Reading a nanobody interface through its substitutions

The target is a dinitrogenase iron-molybdenum cofactor biosynthesis domain-containing protein from Oceanospirillales, possibly one domain of it.

Target sequence: MTRDTFQFTIAFATNGGDLIDGHFGSCTQFDIYRFDSTRIEFVESRPALSVGGVEKNKVRADQLDDCQLLYVASIGGPAAAKVIRQGIHPLRDSQQTPIDQALLSLQAVVATNPPPWMAKQMGLHPRAEACA

Starting nanobody: QVQLVETGGGLVQAGGSLRLSCAASGNVSGIRLFGWFRQAPGKQRELVAAISSSGSTGYADSVKGRFTISRDNTKGSVYLQMNSLKPEDTAVYYCAALVTETPNELEAYWGRGTQVTVSS

This is the structural model for those sequences.
Amino acid sequence: MTRDTFQFTIAFATNGGDLIDGHFGSCTQFDIYRFDSTRIEFVESRPALSVGGVEKNKVRADQLDDCQLLYVASIGGPAAAKVIRQGIHPLRDSQQTPIDQALLSLQAVVATNPPPWMAKQMGLHPRAEACA
Amino acid sequence: QVQLVETGGGLVQAGGSLRLSCAASGNVSGIRLFGWFRQAPGKQRELVAAISSSGSTGYADSVKGRFTISRDNTKGSVYLQMNSLKPEDTAVYYCAALVTETPNELEAYWGRGTQVTVSS
Repeated sequence: MTRDTFQFTIAFATNGGDLIDGHFGSCTQFDIYRFDSTRIEFVESRPALSVGGVEKNKVRADQLDDCQLLYVASIGGPAAAKVIRQGIHPLRDSQQTPIDQALLSLQAVVATNPPPWMAKQMGLHPRAEACA
Repeated sequence: QVQLVETGGGLVQAGGSLRLSCAASGNVSGIRLFGWFRQAPGKQRELVAAISSSGSTGYADSVKGRFTISRDNTKGSVYLQMNSLKPEDTAVYYCAALVTETPNELEAYWGRGTQVTVSS
């Protein structure tokens, strides 16, 4: 296993683009980054779609179909189940951590010795479980 | 490109203090965030403290109240004052910088690390 071939796409639920301060169901945007053991790319800010009712969580989860990781300030159980089913690993941070700090910490983990759950999630492509 | 050099590590008795310095050179105007990380043998490298370009700071719970991060905006340098040191603070300490390289590309740069050993 080499770290140079390792790449994650991560969404941050954010209201201003600087902090992990967004609730999954109500944040204003998802900021998308890609990273590996050596590089971090800002991809885009995706306005979080505001569709009421039972489809809200599905519509928001579908906006992230290219992501393996999702950082949120909070996420409800039904929404968490939906993103997990789509192969997205949710991470929670209730401290309003700066996105820059979270990215640096994540890269440090990937560059040194990623935990089994990160390595496992990399092996679980979208439509996870079915490929194992 | 940014180069980071840590100094100030060493051997210290429990309860003592050390001050780590990190000198940044190269394209320092693009640095968005400085961080101090540490890695003890057999453990993951972990964040100790971070400071943004605006001066906002964050600390790991295990060091809050004992460690203070600061930066000199004019020099592109960052410092870690470590007080009330404990044996569990023993680790290699790394300076890191998150830098804007191009409009949509960030790069993390790492120093070689400096050993801090706290004896009981």

The nanobody lays framework residues F37, L47 and W110 against the target helix bearing Q101, L104, S105 and A108, while its CDR3 loop pairs backbone to backbone with a target strand at I40 and F42. Numbering is sequential along each chain, not an antibody scheme. All structures and effects on binding here are computed by a structure prediction model, not measured. Substitutions are always in the binder, and each candidate is compared with the parent, the best design so far.

1. What do L98→S and L106→F do in CDR3? L98 rests against target D100, while L106 packs on target I40 and hydrogen-bonds to its backbone. Result: the candidate is predicted to bind much more weakly, and the model cannot place it reliably. Serine may give up needed nonpolar bulk, or phenylalanine may crowd the strand.

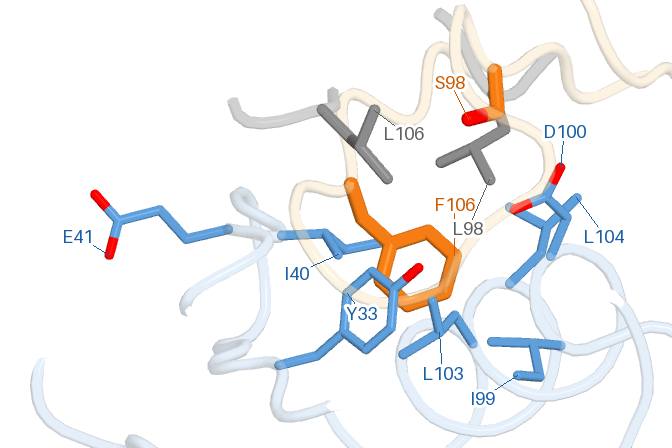
L98→S and L106→F laid onto the parent's pose near target I40 and D100, with old side chains gray, new ones orange and target residues blue. In every panel, a dashed line is a polar contact in that particular model; the text counts only contacts that most of the models share.

2. How do R32→K and A96→K fare? R32 in CDR1 forms a salt bridge with target D100, and A96 in CDR3 touches target L104. Result: the pair is computed to be strongly unfavorable, with no dependable pose. Lysine preserves the charge at 32, so the likelier culprit is a long, charged side chain replacing alanine against a leucine.

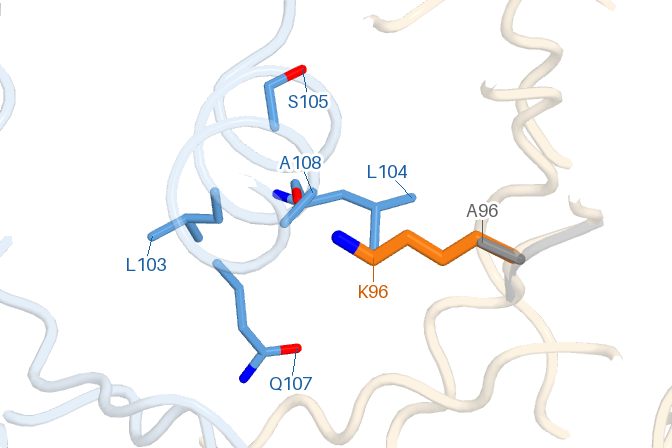
A96→K laid onto the parent's pose near target L104 and A108.

3. What follows from N104→T and L106→M? These CDR3 residues make backbone hydrogen bonds to target F42 and I40 respectively, and L106 also leans on I40. Result: the modelled interaction gets much stronger, and this becomes the parent. Those contacts persist, binder L98 now reaches target I40, and binder A108 gains a backbone bond to target T38. Threonine favors strands and methionine is flexible, so together they may let the loop lie closer.

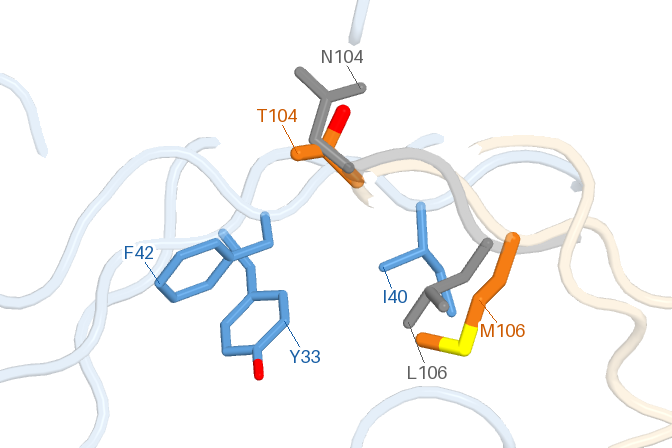
N104→T and L106→M beside target Y33, I40 and F42.

4. What happens with R32→I and L98→R? R32 pairs with target D100, and L98 contacts both target I40 and D100. Result: much weaker binding is predicted, and no trustworthy pose emerges. Isoleucine cannot form the salt bridge, and arginine brings charge to a partly nonpolar spot; either could be responsible.

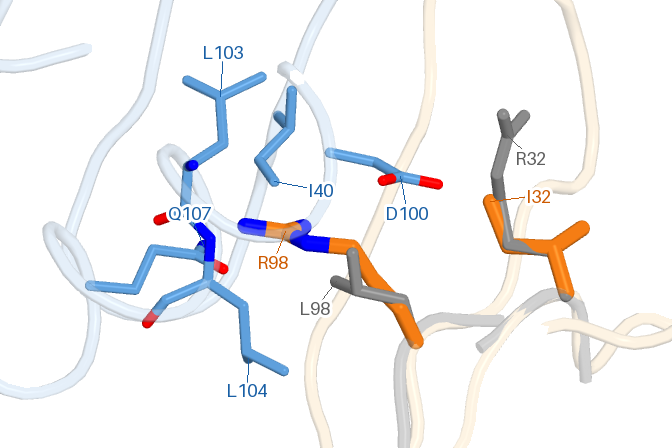
R32→I and L98→R laid onto the parent's pose near target I40, D100 and L104.

5. Where do L33→P and T104→S lead? L33 in CDR1 covers target D100 and Q101, and T104 bonds to the backbone of target F42. Result: the pair is predicted to be very harmful. S104 keeps the backbone bond, but P33 touches only D100, and binder L47 also loses target Q101. Poorer packing around that glutamine is a plausible cause, though serine may contribute.

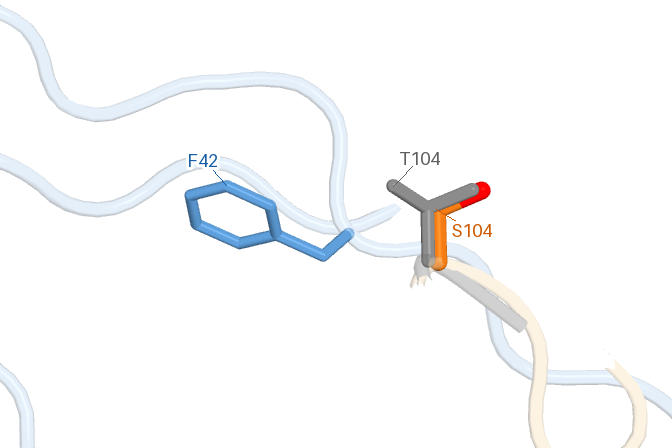
T104→S beside target F42.

6. How does the loop take T104→D and M106→Y? T104 pairs with the backbone of target F42, while M106 both pairs with and packs on target I40. Result: the modelled interaction gets weaker. The same contacts remain, so they do not explain the decline. Aspartate's low preference for strands or tyrosine's bulk might.

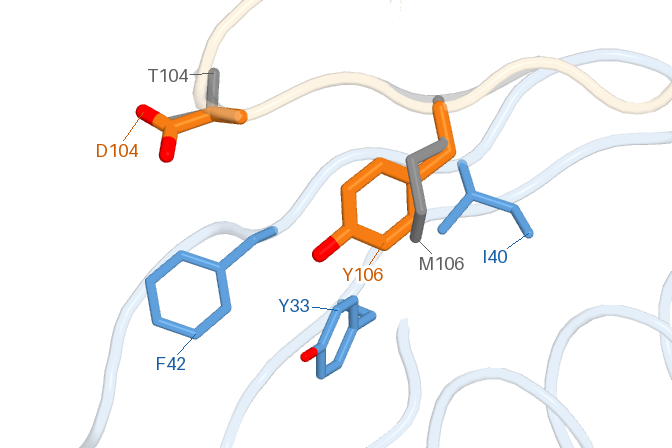
T104→D and M106→Y beside target Y33, I40 and F42.

7. What about L98→F with T104→K? L98 lies against target I40 and D100, and T104 is backbone-bonded to target F42. Result: this candidate is predicted to bind far more weakly, and its placement is uncertain. Phenylalanine is nonpolar like leucine, so shape may matter at 98, but the lysine cannot be ruled out.

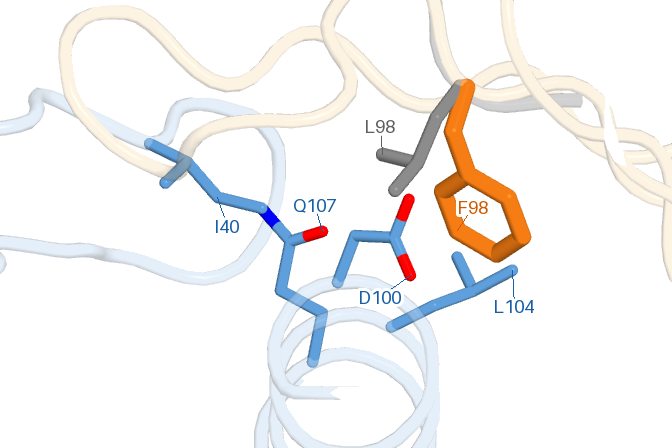
L98→F laid onto the parent's pose near target I40, D100 and L104.

8. What comes of L98→G and E105→M? L98 touches target I40 and D100. E105 in CDR3, which began with a salt bridge to target R39, sits near the like-charged target E41 in this parent. Result: the combination is computed to be highly unfavorable, and no reliable complex forms in the model. Any relief from repulsion may be outweighed by losing the leucine side chain, or methionine may itself fit poorly.

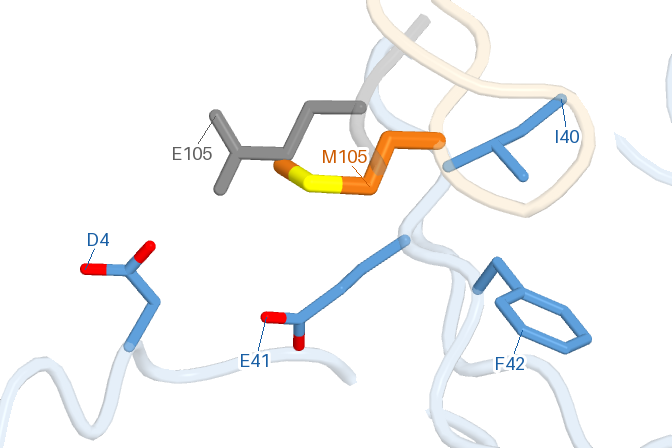
E105→M laid onto the parent's pose near target I40, E41 and F42.

9. What is the effect of R32→K with S56→R? R32 forms the salt bridge to target D100, while S56 in CDR2 has no lasting target contact. Result: the candidate is predicted to bind more tightly and becomes the parent. K32 keeps the bridge, and R56 adds another to D100 while packing on target P98. The extra positive charge may help, though neither substitution is tested alone. Lysine's acceptance at 32 also points to A96→K as the problem in candidate 2.

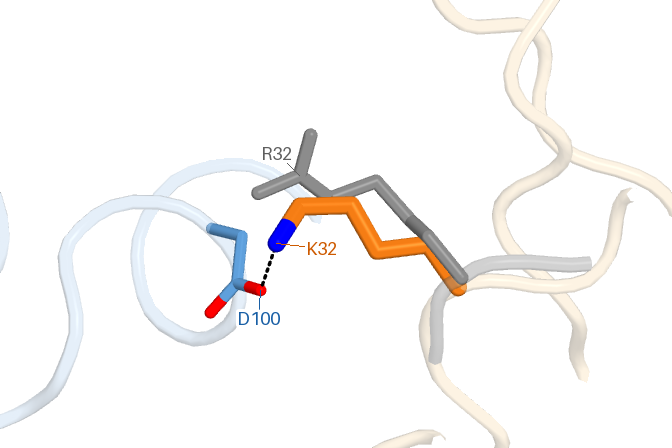
R32→K beside target D100.

10. How do K32→T and E105→M play out? K32 pairs with target D100, and E105 remains near target E41. Result: the modelled interaction gets much weaker. The nanobody adopts a different pose, with T32 making no consistent contact and M105 against target R92. The salt bridge may have anchored the original arrangement, although both candidates carrying M105 fare badly.

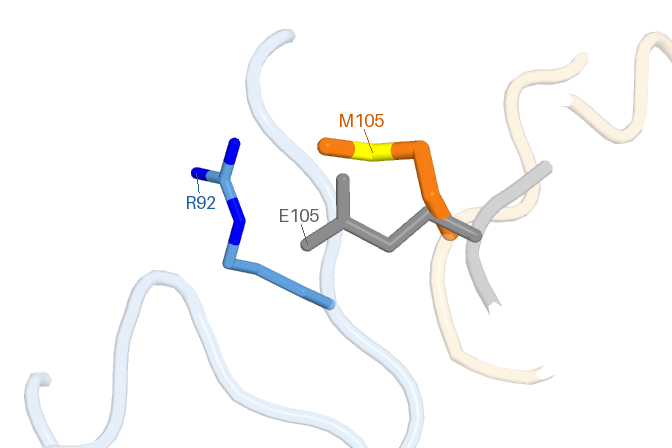
E105→M beside target R92, with the old binder laid onto the new pose.

11. What do L33→I and A108→V bring? L33 packs against target D100 and Q101, and binder A108 in CDR3 has a backbone bond to target T38. Result: they are predicted to be very harmful. The pose slides, putting I33 on target V109 and V108 on target S105, while binder A96 and L98 lose their packing. Both new side chains branch next to the backbone, which may not suit the original fit.

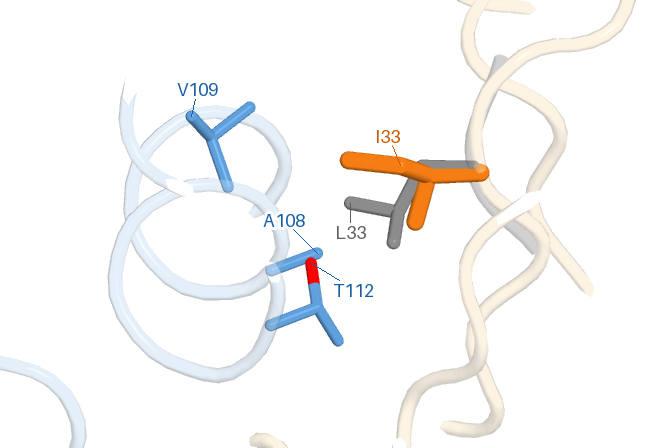
L33→I near target A108, V109 and T112, with the old binder laid onto the new pose.

12. What changes with E105→T and A108→S? E105 lies near the negative target E41, and binder A108 bonds to the backbone of target T38. Result: the pair is computed to be favorable and is carried forward. T105 packs on E41. S108 keeps its backbone bond and adds hydrogen bonds to the target's T38 backbone and Q107, while binder E107 now touches T38. Less repulsion and a small, well-placed hydroxyl could both contribute.

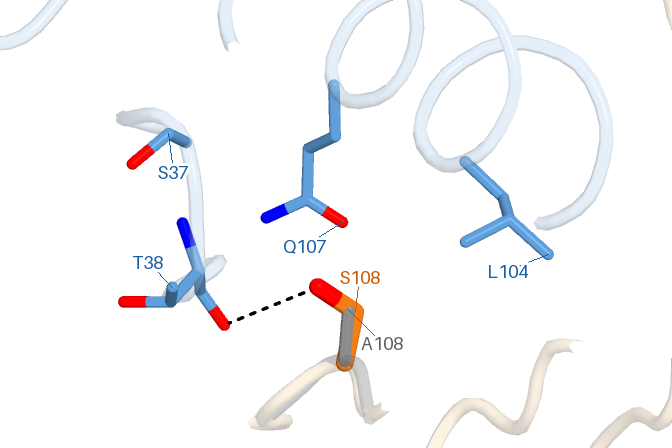
A108→S among target S37, T38, L104 and Q107.

13. How does the interface respond to L98→F and S108→E? L98 contacts target I40, D100 and L104, and S108 hydrogen-bonds to target T38 and Q107. Result: predicted binding is far weaker, and the model settles on no convincing pose. Both side chains grow, so crowding between the target's strand and helix is a reasonable guess.

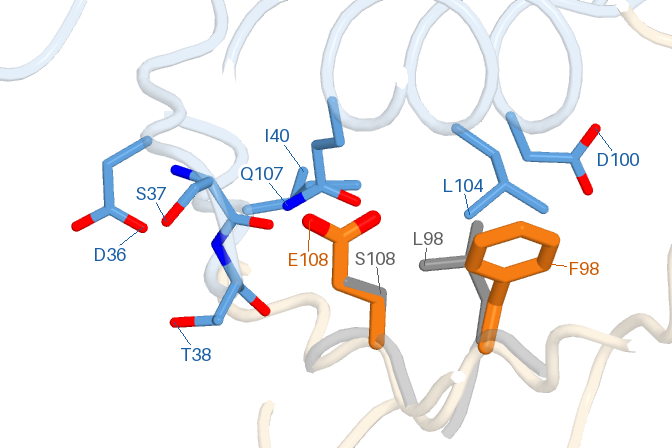
L98→F and S108→E laid onto the parent's pose near target T38, I40, L104 and Q107.

14. What is the outcome of L33→N and T104→N? L33 rests on target D100 and Q101, and T104 now packs on target F42 as well as bonding to its backbone. Result: the candidate is predicted to bind more weakly. N104 retains both contacts, N33 hydrogen-bonds to D100, and binder D61 and K64 gain hydrogen bonds to target Q95. These polar additions apparently fail to offset the loss of leucine's packing, of threonine's strand preference, or both.

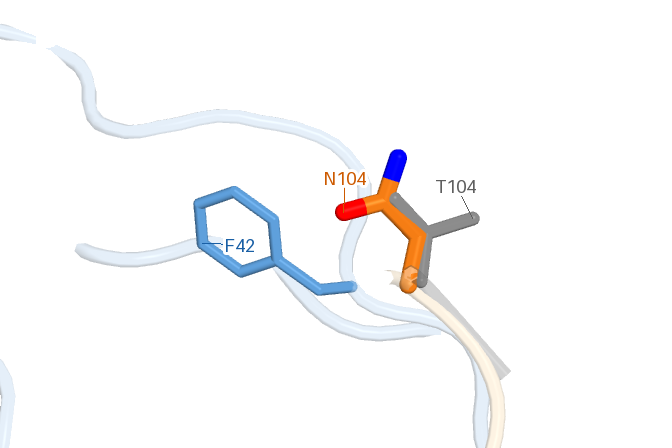
T104→N beside target F42.

15. Where do L33→R and S108→L leave the design? L33 lies on target D100 and Q101, and S108 bonds to target T38 and Q107. Result: the modelled interaction becomes much weaker. R33 keeps the packing and adds a salt bridge to D100. L108 keeps the backbone bond but trades serine's other hydrogen bonds for packing on target T38, L104 and Q107. Binder A96 loses target L104 and binder L98 loses target D100, suggesting that added bulk pushes the loop off the helix.

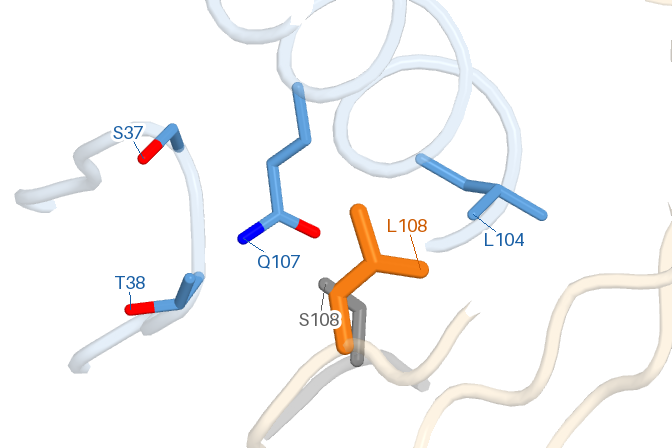
S108→L among target S37, T38, L104 and Q107.

16. What do R56→K and T104→V do? R56 touches target P98 and forms a salt bridge with target D100, while T104 bonds to and packs on target F42. Result: the pair is predicted to be harmless, with about the same binding, and the parent stays. V104 keeps both contacts, suggesting that threonine's branched shape matters more than its hydroxyl. K56 has no stable contact, so either the bridge from 56 is dispensable or valine compensates.

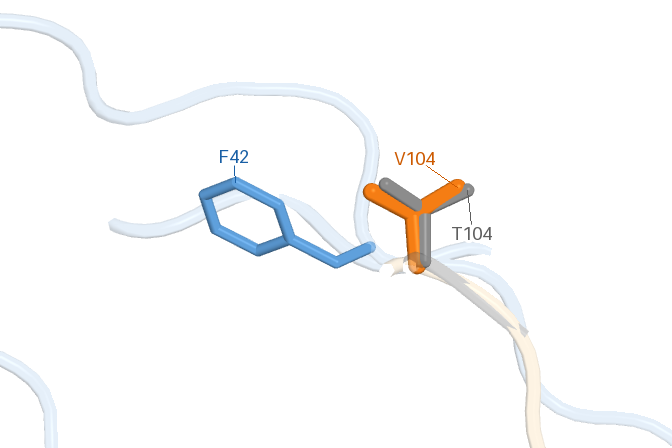
T104→V beside target F42.

The best design overall is candidate 12, which carries R32→K, S56→R, N104→T, E105→T, L106→M and A108→S. Its interface is confidently modelled, and it is predicted to bind much more tightly than the start.

Final nanobody: QVQLVETGGGLVQAGGSLRLSCAASGNVSGIKLFGWFRQAPGKQRELVAAISSSGRTGYADSVKGRFTISRDNTKGSVYLQMNSLKPEDTAVYYCAALVTETPTTMESYWGRGTQVTVSS

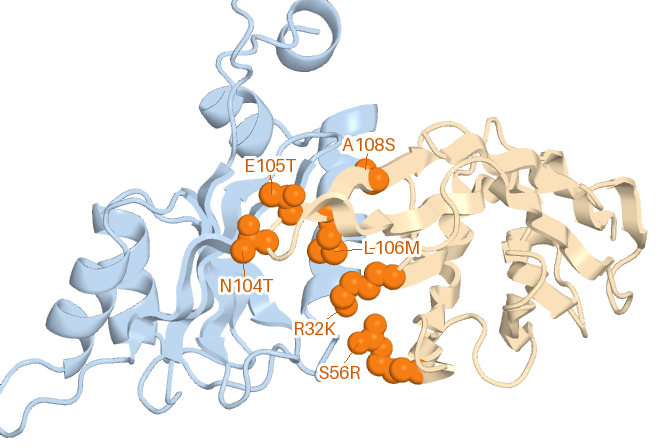
The final complex, with the target pale blue, the binder pale orange and side chains that differ from the start as orange spheres.

What does this target want? The predictions favor a binder that covers the helix around target Q101 and L104 while pairing its CDR3 backbone with target T38, I40 and F42. On the binder, they favor lysine or arginine at 32 to meet target D100, leucines at 33 and 98 for packing, and small alanine at 96. Along CDR3, they favor threonine or valine at 104, neutral threonine at 105 beside target E41, methionine at 106 against target I40, and serine at 108 for hydrogen bonds to target T38 and Q107. Arginine at 56 fits but may be optional.

The predictions argue against removing the charge at 32, replacing either leucine, enlarging 96 or 108, or putting an aromatic ring at 106. Because every substitution is tested with a partner, these single-position preferences remain inferences. Extra salt bridges and hydrogen bonds do not ensure tighter predicted binding when the surrounding packing is lost.